Client: How does an antibody grip a surface where greasy side chains lie beside both acids and bases? My target is the large ribosomal subunit protein uL23 from Nitrososphaeria.

Its sequence: MSKEIDDNIHSIILRPYITEKTFNLIEKENKLTFIVADSASKKDVSEAIKTMYEGNVKEVNIFRTIQGKKAIIRFVKDDEARQLATRLGLV

My starting Fv: VH: EVQLEESGPELVRPGTSVKISCKASGYTFSYYALGWVKQRPGHGFEWIGDILPFFDAITNNEKFRGKAILTADTSSSTAYMQLSSLTSEDSAVYFCARDSWKYGAYAYWGQGTSVTVSS VL: DIVLTQAAFSNPVTLGASASISCRSSKSVVSRLGVTYLYWYLQKPGQSPQLLIYQLSNRASGAPDRFSGSGSGTDFTLRISRVEAEDVGVYYCAQTLQLPYTFGGGTKLEIK

Modelled complex:
């Protein structure tokens, strides 16, 4: 268990992003949305989630908004987004 | 070899507070939710809440809001639950338990901490 | 809250026979994507709970293959084939579909 690995993940994955629309993505599409570091790539986000969560990431879509860089993460196994959201206290 | 070691039995007076600890080892402490579950004879198990240390995310059963305060210290890999304003209904065995992403439920449990509230 | 209901005692069973334990939920424990968040735990005397079955019918690591789970919607059964003396304890169903997580009241396995 390395503080350096945790610090690296914190530098990439900043916080979950929940709105009515992103909540529907959790429930209907197995996708969870995060605010990520401005410098974060799709690969950075995917590797961070796999390290922290131990789940399989199928797809990461990244886009910039006025609120910051957002990543929509699609998981391989059904309901993995829901399970993570529950542990984050989002549902 | 995930291990959760809880603090020892507590005998306390009504109206006081108690703080129970759960020391974790064998995994990356901040990546898994650690929950607390109350067991009373004849009442089965009641979920109190959990904490996911990476995001400092705390989820509480509304029944225990104000009764139980959950915290975690990542540097010592230790979770805490403080129970306040103790009454005889708080006498129970309290388990800490670690979540499993594979199962979607608590898979690893501490040995339980007996709390006895007596007048 | 989702209420899980179990009988407090199973029908007594002889060693080597099969036993069945029922759990009924007040609401569906199936997600929109079709996952059933129904679990079975065993608490042996003086021990912590042990996860046996996850998500309806899957055996957790370390659970003997004589344990199987089944059910639909709101009615669930844990089946124990070839009951052994070490299976004595209280069996709890649990759900993690919805907060708060809830447990059944437990069913004590009785051996003749």
């Amino acid at each position: 268990m390395s503080k350096e690995i945790d610090d690296n993940i914190h530098s990439i994955i900043l916080r979950p992003y929940i709105t009515e629309k992103t909540f529907n993505l959790i429930e209907k599409e197995n996708k969870l949305t995060f605010i990520v570091a401005d410098s974060a790539s799709k690969k950075d986000v995917s590797e961070a989630i796999k390290t922290m969560y131990e789940g399989n990431v199928k797809e990461v879509n990244i886009f910039r908004t006025i609120q910051g860089k957002k990543a929509i993460i699609r998981f391989v196994k059904d309901d993995e987004a829901r399970q993570l959201a529950t542990r984050l206290g989002l549902v | 070899e995930v291990q959760l070691e809880e603090s020892g039995p507590e005998l306390v007076r009504p109206g006081t507070s108690v703080k129970i600890s759960c020391k974790a080892s064998g995994y990356t402490f901040s990546y898994y939710a650690l929950g607390w579950v109350k067991q009373r004879p004849g009442h089965g198990f009641e979920w109190i809440g959990d904490i996911l240390p990476f995001f400092d995310a705390i989820t509480n059963n509304e029944k225990f809001r104000g009764k139980a305060i959950l915290t975690a210290d990542t540097s010592s890999s230790t979770a805490y639950m403080q129970l306040s304003s103790l009454t005889s209904e708080d006498s129970a065995v309290y388990f800490c338990a670690r979540d499993s992403w594979k199962y979607g439920a608590y898979a690893y449990w501490g040995q339980g901490t007996s709390v006895t509230v007596s007048s | 809250d989702i209420v899980l209901t179990q009988a407090a005692f199973s029908n007594p069973v002889t060693l080597g026979a099969s036993a069945s334990i029922s759990c009924r939920s007040s609401k569906s424990v199936v997600s929109r994507l079709g996952v059933t968040y129904l679990y079975w735990y065993l608490q042996k005397p003086g021990q912590s709970p042990q996860l046996l079955i996850y998500q309806l019918s899957n055996r957790a690591s370390g659970a003997p293959d004589r344990f199987s789970g089944s059910g639909s919607g709101t009615d669930f059964t844990l089946r124990i084939s070839r009951v052994e003396a070490e299976d004595v304890g209280v069996y709890y169903c649990a759900q993690t579909l919805q907060l708060p997580y809830t447990f059944g009241g437990g069913t004590k396995l009785e051996i003749k």

Consultant: It has to cover the nonpolar parts without stranding charged groups away from water. Every structure and binding effect here is computed, so however believable, none is a measurement. Numbering runs sequentially along each chain.

Client: What does the replacement heavy-chain K102L do?

Consultant: It is predicted to be helpful and enters the working design. Both side chains only graze target K77, so the benefit may come from removing a positive charge near another.

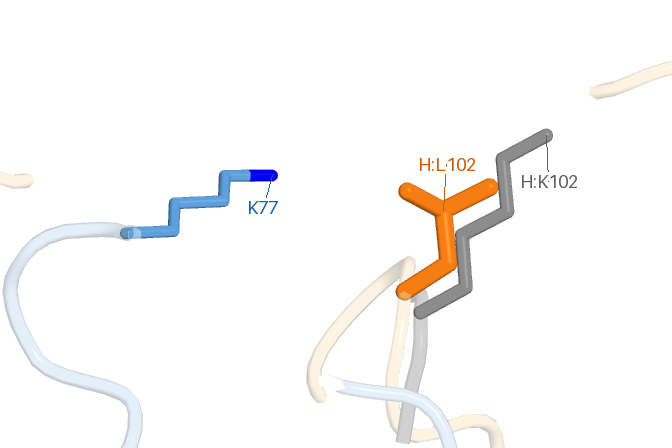
Heavy-chain K102L near target K77, with the old side chain gray, the new one orange and target residues blue. The close-ups each come from a single predicted structure, whose polar contacts are dashed; only those that persist from model to model count as bonds in the text.

Client: And heavy-chain Y31V with W101Y?

Consultant: The modelled interaction gets weaker, so both are dropped. Y31 hydrogen-bonds to target D6 and lies against I9, T51 and M52; valine reaches only M52. At 101, tyrosine keeps target Y53 and L84 but loses Q83 and R87. Both smaller residues cover less surface, and either could be responsible.

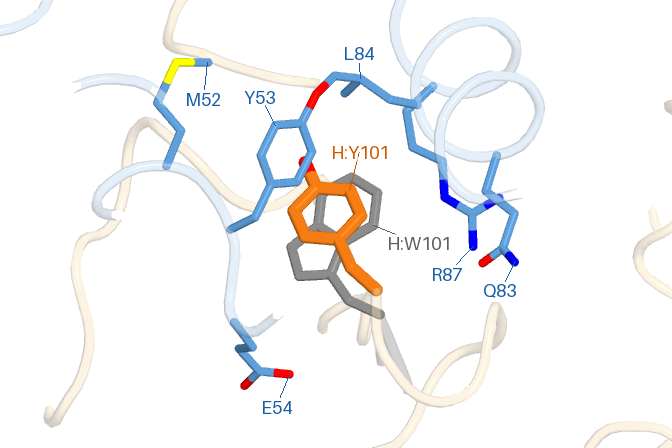
Heavy-chain W101Y with target Y53, Q83, L84 and R87.

Client: What about light-chain Y101F?

Consultant: Predicted affinity increases, and this one stays. The ring gives up its hydrogen bond to target R87 and rests against both T86 and R87. Nonpolar contact apparently serves better here than a hydroxyl.

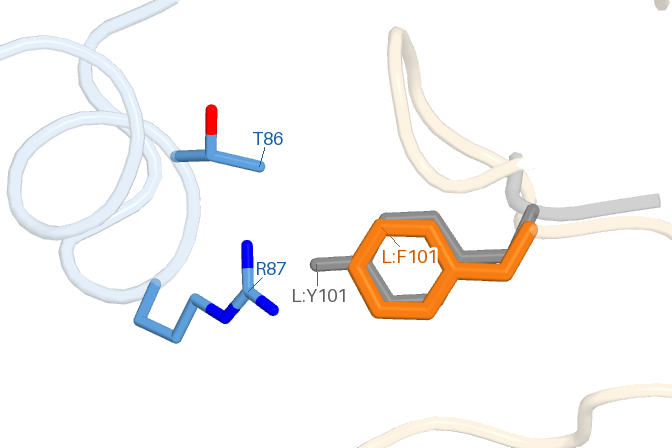
Light-chain Y101F with target T86 and R87.

Client: Heavy-chain F55V together with A57K?

Consultant: That candidate is far inferior by the score, with no reliable placement on the target. F55 normally sits among target P16, F34, M52 and L88, and A57 touches L88. Shrinking the ring or bringing a charge to this greasy patch could each explain it.

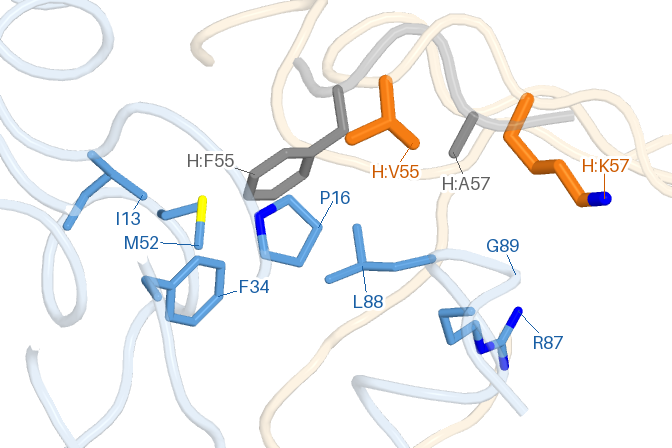
Heavy-chain F55V and A57K with target P16, F34, M52 and L88.

Client: How does heavy-chain G104S fare?

Consultant: Predicted binding is greatly reduced. Glycine's backbone hydrogen-bonds to target R87, whereas serine loses that bond and leans on Q83. The loop may need glycine's small size or backbone freedom to meet the arginine.

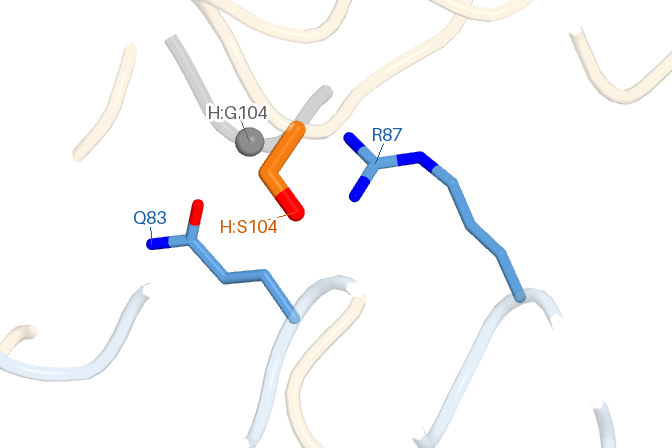
Heavy-chain G104S with target Q83 and R87.

Client: And light-chain S31D?

Consultant: It is predicted to be very harmful, leaving the binding geometry uncertain. S31 hydrogen-bonds to target D79. Aspartate would set one carboxylate against another, probably turning attraction into repulsion.

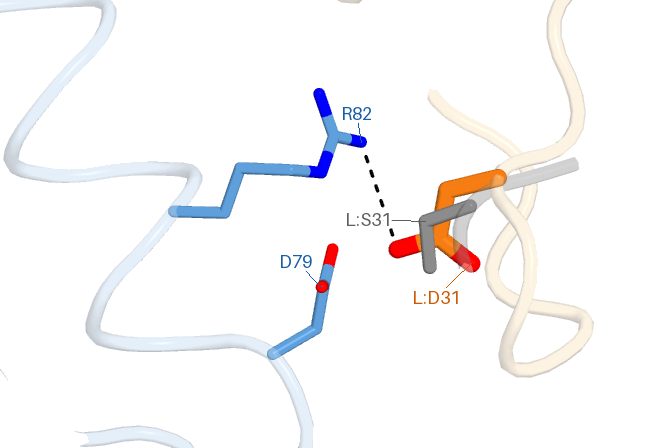
Light-chain S31D with target D79 and R82.

Client: Suppose heavy-chain F54N is paired with light-chain L33F.

Consultant: Predicted affinity decreases sharply, and no dependable complex emerges. Heavy-chain F54 covers target I9, H10 and M52, a surface poorly suited to small, polar asparagine. Light-chain L33 fits against target K28, N30, D78 and D79, where a ring might crowd. The two effects cannot be separated.

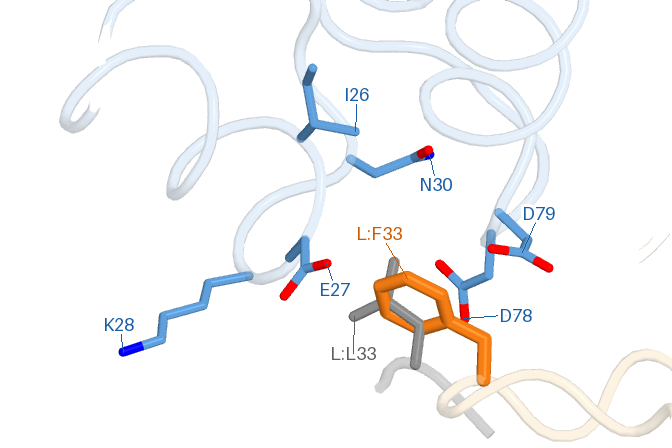
Light-chain L33F with target K28, N30, D78 and D79.

Client: What of heavy-chain L102W with light-chain Y37S?

Consultant: The modelled interaction gets stronger, and both join the working design. The leucine's backbone by now hydrogen-bonds to target K77; tryptophan instead lays its broad ring against N56 and K77. Serine gives up tyrosine's contacts with target D79 and Q83 and hydrogen-bonds to R82.

Light-chain Q55 also gains a hydrogen bond to target K77, and the light-chain T96 backbone gains one to R82. Removing the tyrosine may make room for this arrangement, though the credit belongs to the pair.

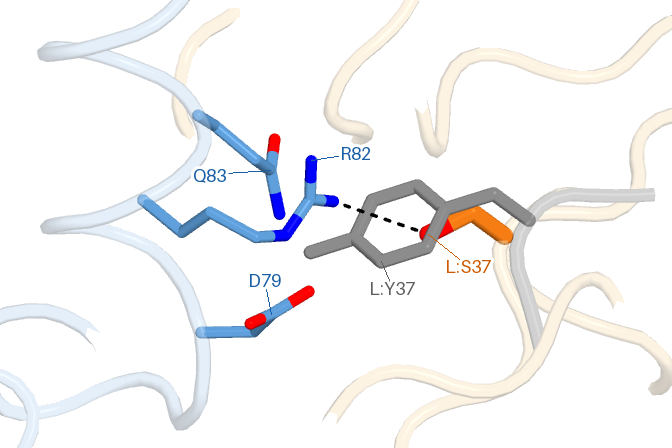
Light-chain Y37S with target D79, R82 and Q83.

Client: Heavy-chain Y32N and W102Y?

Consultant: Predicted binding is essentially unchanged, so the working design stands. Asparagine loses Y32's hydrogen bond and packing with target E54. Tyrosine at 102 lets go of target N56 but still lies against K77, adding a backbone hydrogen bond to it. Either both replacements are tolerated or their effects cancel.

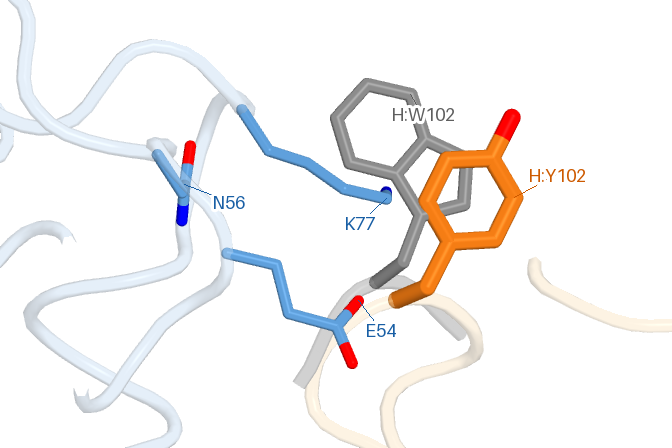
Heavy-chain W102Y with target E54, N56 and K77.

Client: Then heavy-chain Y103I with light-chain L33F?

Consultant: The pair is predicted to be severely harmful, and its position on the target is unresolved. Heavy-chain Y103 only brushes target Q83, while light-chain L33 rests on K28 and N30. Both candidates containing L33F lose their placement, which makes it suspect, but Y103 could be supporting its own loop.

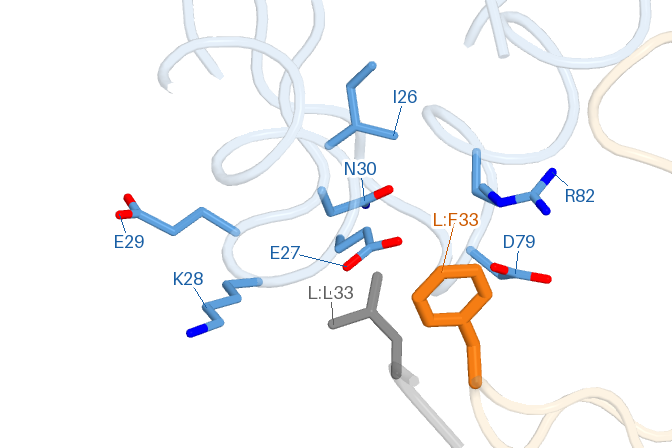
Light-chain L33F with target K28, N30 and their neighbors.

Client: What happens with light-chain F101R?

Consultant: Predicted affinity decreases steeply, with no trustworthy docking arrangement. The ring against target T86 and R87 gives way to a positive charge, which R87 would likely repel.

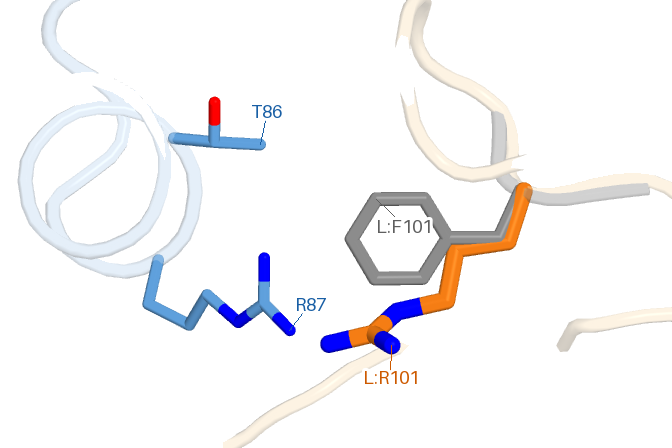
Light-chain F101R laid onto the earlier design's pose, with target T86 and R87.

Client: And heavy-chain F54H?

Consultant: The modelled interaction gets much weaker. Histidine still touches target I9, H10 and M52 and even hydrogen-bonds to H10, but it loses phenylalanine's contact with I13. The new bond probably cannot repay burying a polar ring among greasy side chains.

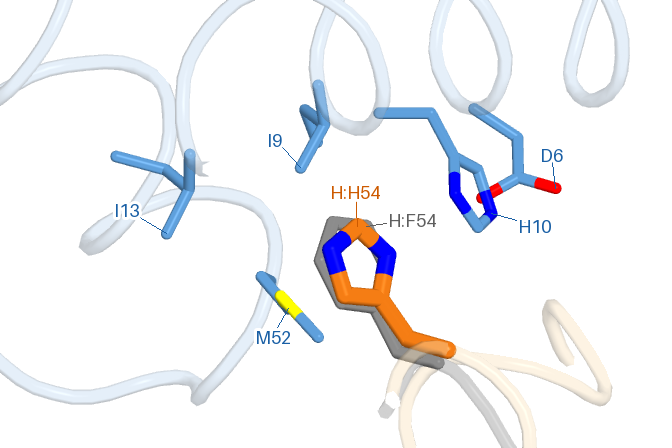
Heavy-chain F54H with target I9, H10, I13 and M52.

Client: Heavy-chain Y31K plus D99K?

Consultant: By the score this is greatly inferior, and no convincing pose is found. Y31 lies on target T51 and M52, and D99 forms a salt bridge with R87. Reversing that charge is an obvious hazard, although losing the ring may contribute.

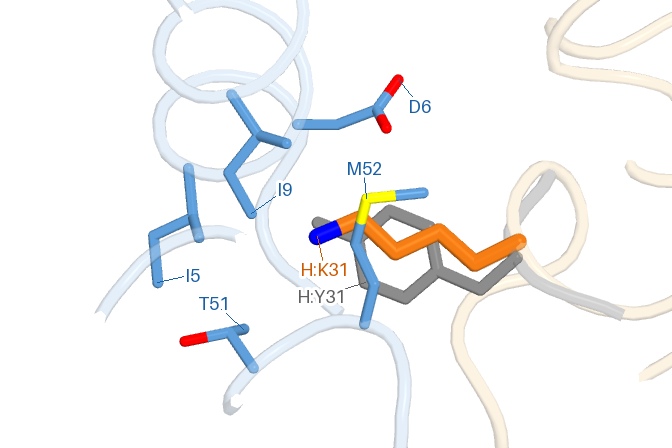
Heavy-chain Y31K laid onto the earlier design's pose, with target I9, T51 and M52.

Client: How about heavy-chain W102G with light-chain S37Y?

Consultant: Predicted binding is heavily reduced. Glycine abandons target N56 and K77 and scarcely reaches Q83. Tyrosine recovers its contacts with target D79 and Q83, but serine's bond to R82 goes. So do the hydrogen bonds from light-chain Q55 and T96 and heavy-chain G104. This suggests that positions 102 and 37 shape a wider network, without showing which matters more.

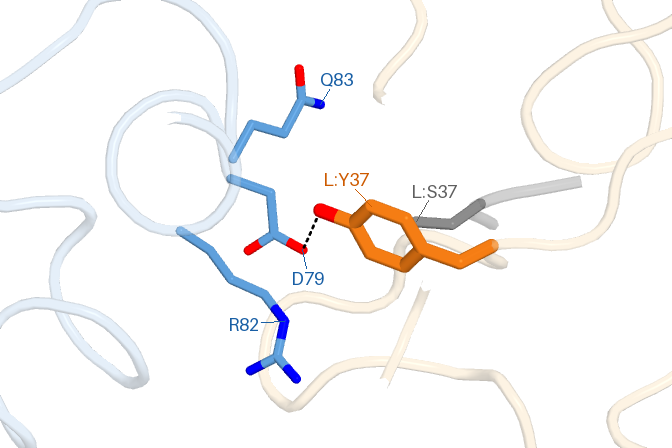
Light-chain S37Y with target D79, R82 and Q83.

Client: And heavy-chain Y27F with light-chain L97T?

Consultant: Predicted affinity decreases, so neither is kept. Heavy-chain position 27 has no lasting target contact with either ring. Threonine keeps the backbone hydrogen bond to target R82 but loses leucine's packing against it. That loss is the visible explanation, though an indirect effect of Y27F remains possible.

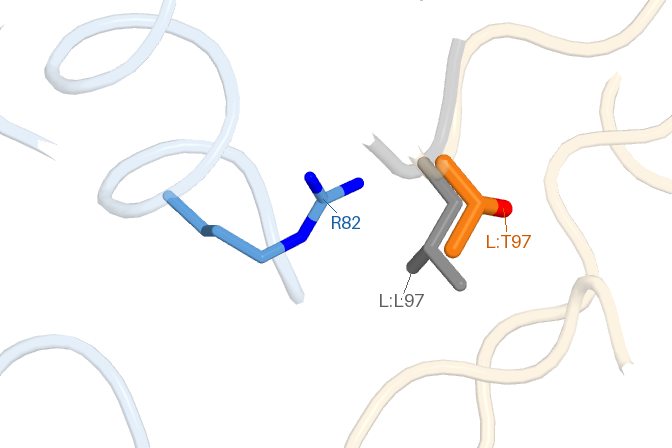
Light-chain L97T with target R82.

Client: Which design comes out best overall?

Consultant: The one carrying heavy-chain K102W, reached through leucine, and light-chain Y37S and Y101F. It is far superior to the start by the score, and its interface is predicted with confidence.

Its sequence: VH: EVQLEESGPELVRPGTSVKISCKASGYTFSYYALGWVKQRPGHGFEWIGDILPFFDAITNNEKFRGKAILTADTSSSTAYMQLSSLTSEDSAVYFCARDSWWYGAYAYWGQGTSVTVSS VL: DIVLTQAAFSNPVTLGASASISCRSSKSVVSRLGVTSLYWYLQKPGQSPQLLIYQLSNRASGAPDRFSGSGSGTDFTLRISRVEAEDVGVYYCAQTLQLPFTFGGGTKLEIK

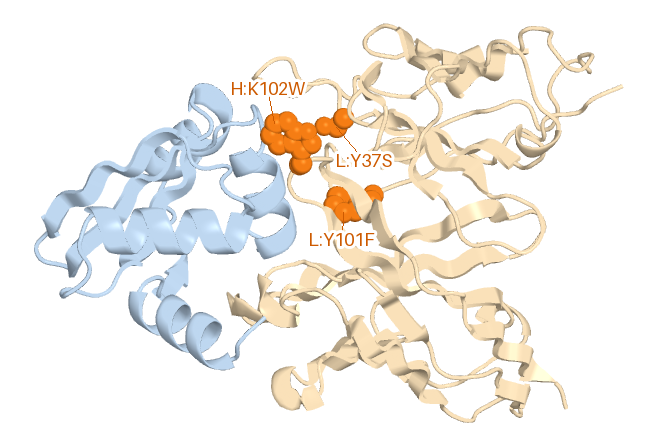
The whole final complex, with the target pale blue, the binder pale orange and side chains that differ from the start as orange spheres.

Client: So what does this target want from a binder?

Consultant: The predictions favor nonpolar rings at heavy-chain 54 and 55, over the target patch that includes I9, I13, F34, M52 and L88. They also favor keeping heavy-chain Y31 and W101, and an aromatic at heavy-chain 102 beside target K77, though that evidence comes from paired replacements.

Around target R87, they favor an acid at heavy-chain 99, glycine at heavy-chain 104 and phenylalanine at light-chain 101. Target D79 suits a neutral hydrogen-bond donor at light-chain 31, and target R82 suits serine at light-chain 37 and leucine at light-chain 97.

They argue against positive charges near target K77 or R87, an acid facing D79, polar groups in the greasy patch and, less certainly, a ring at light-chain 33. An added hydrogen bond is not favored when it costs good nonpolar contact.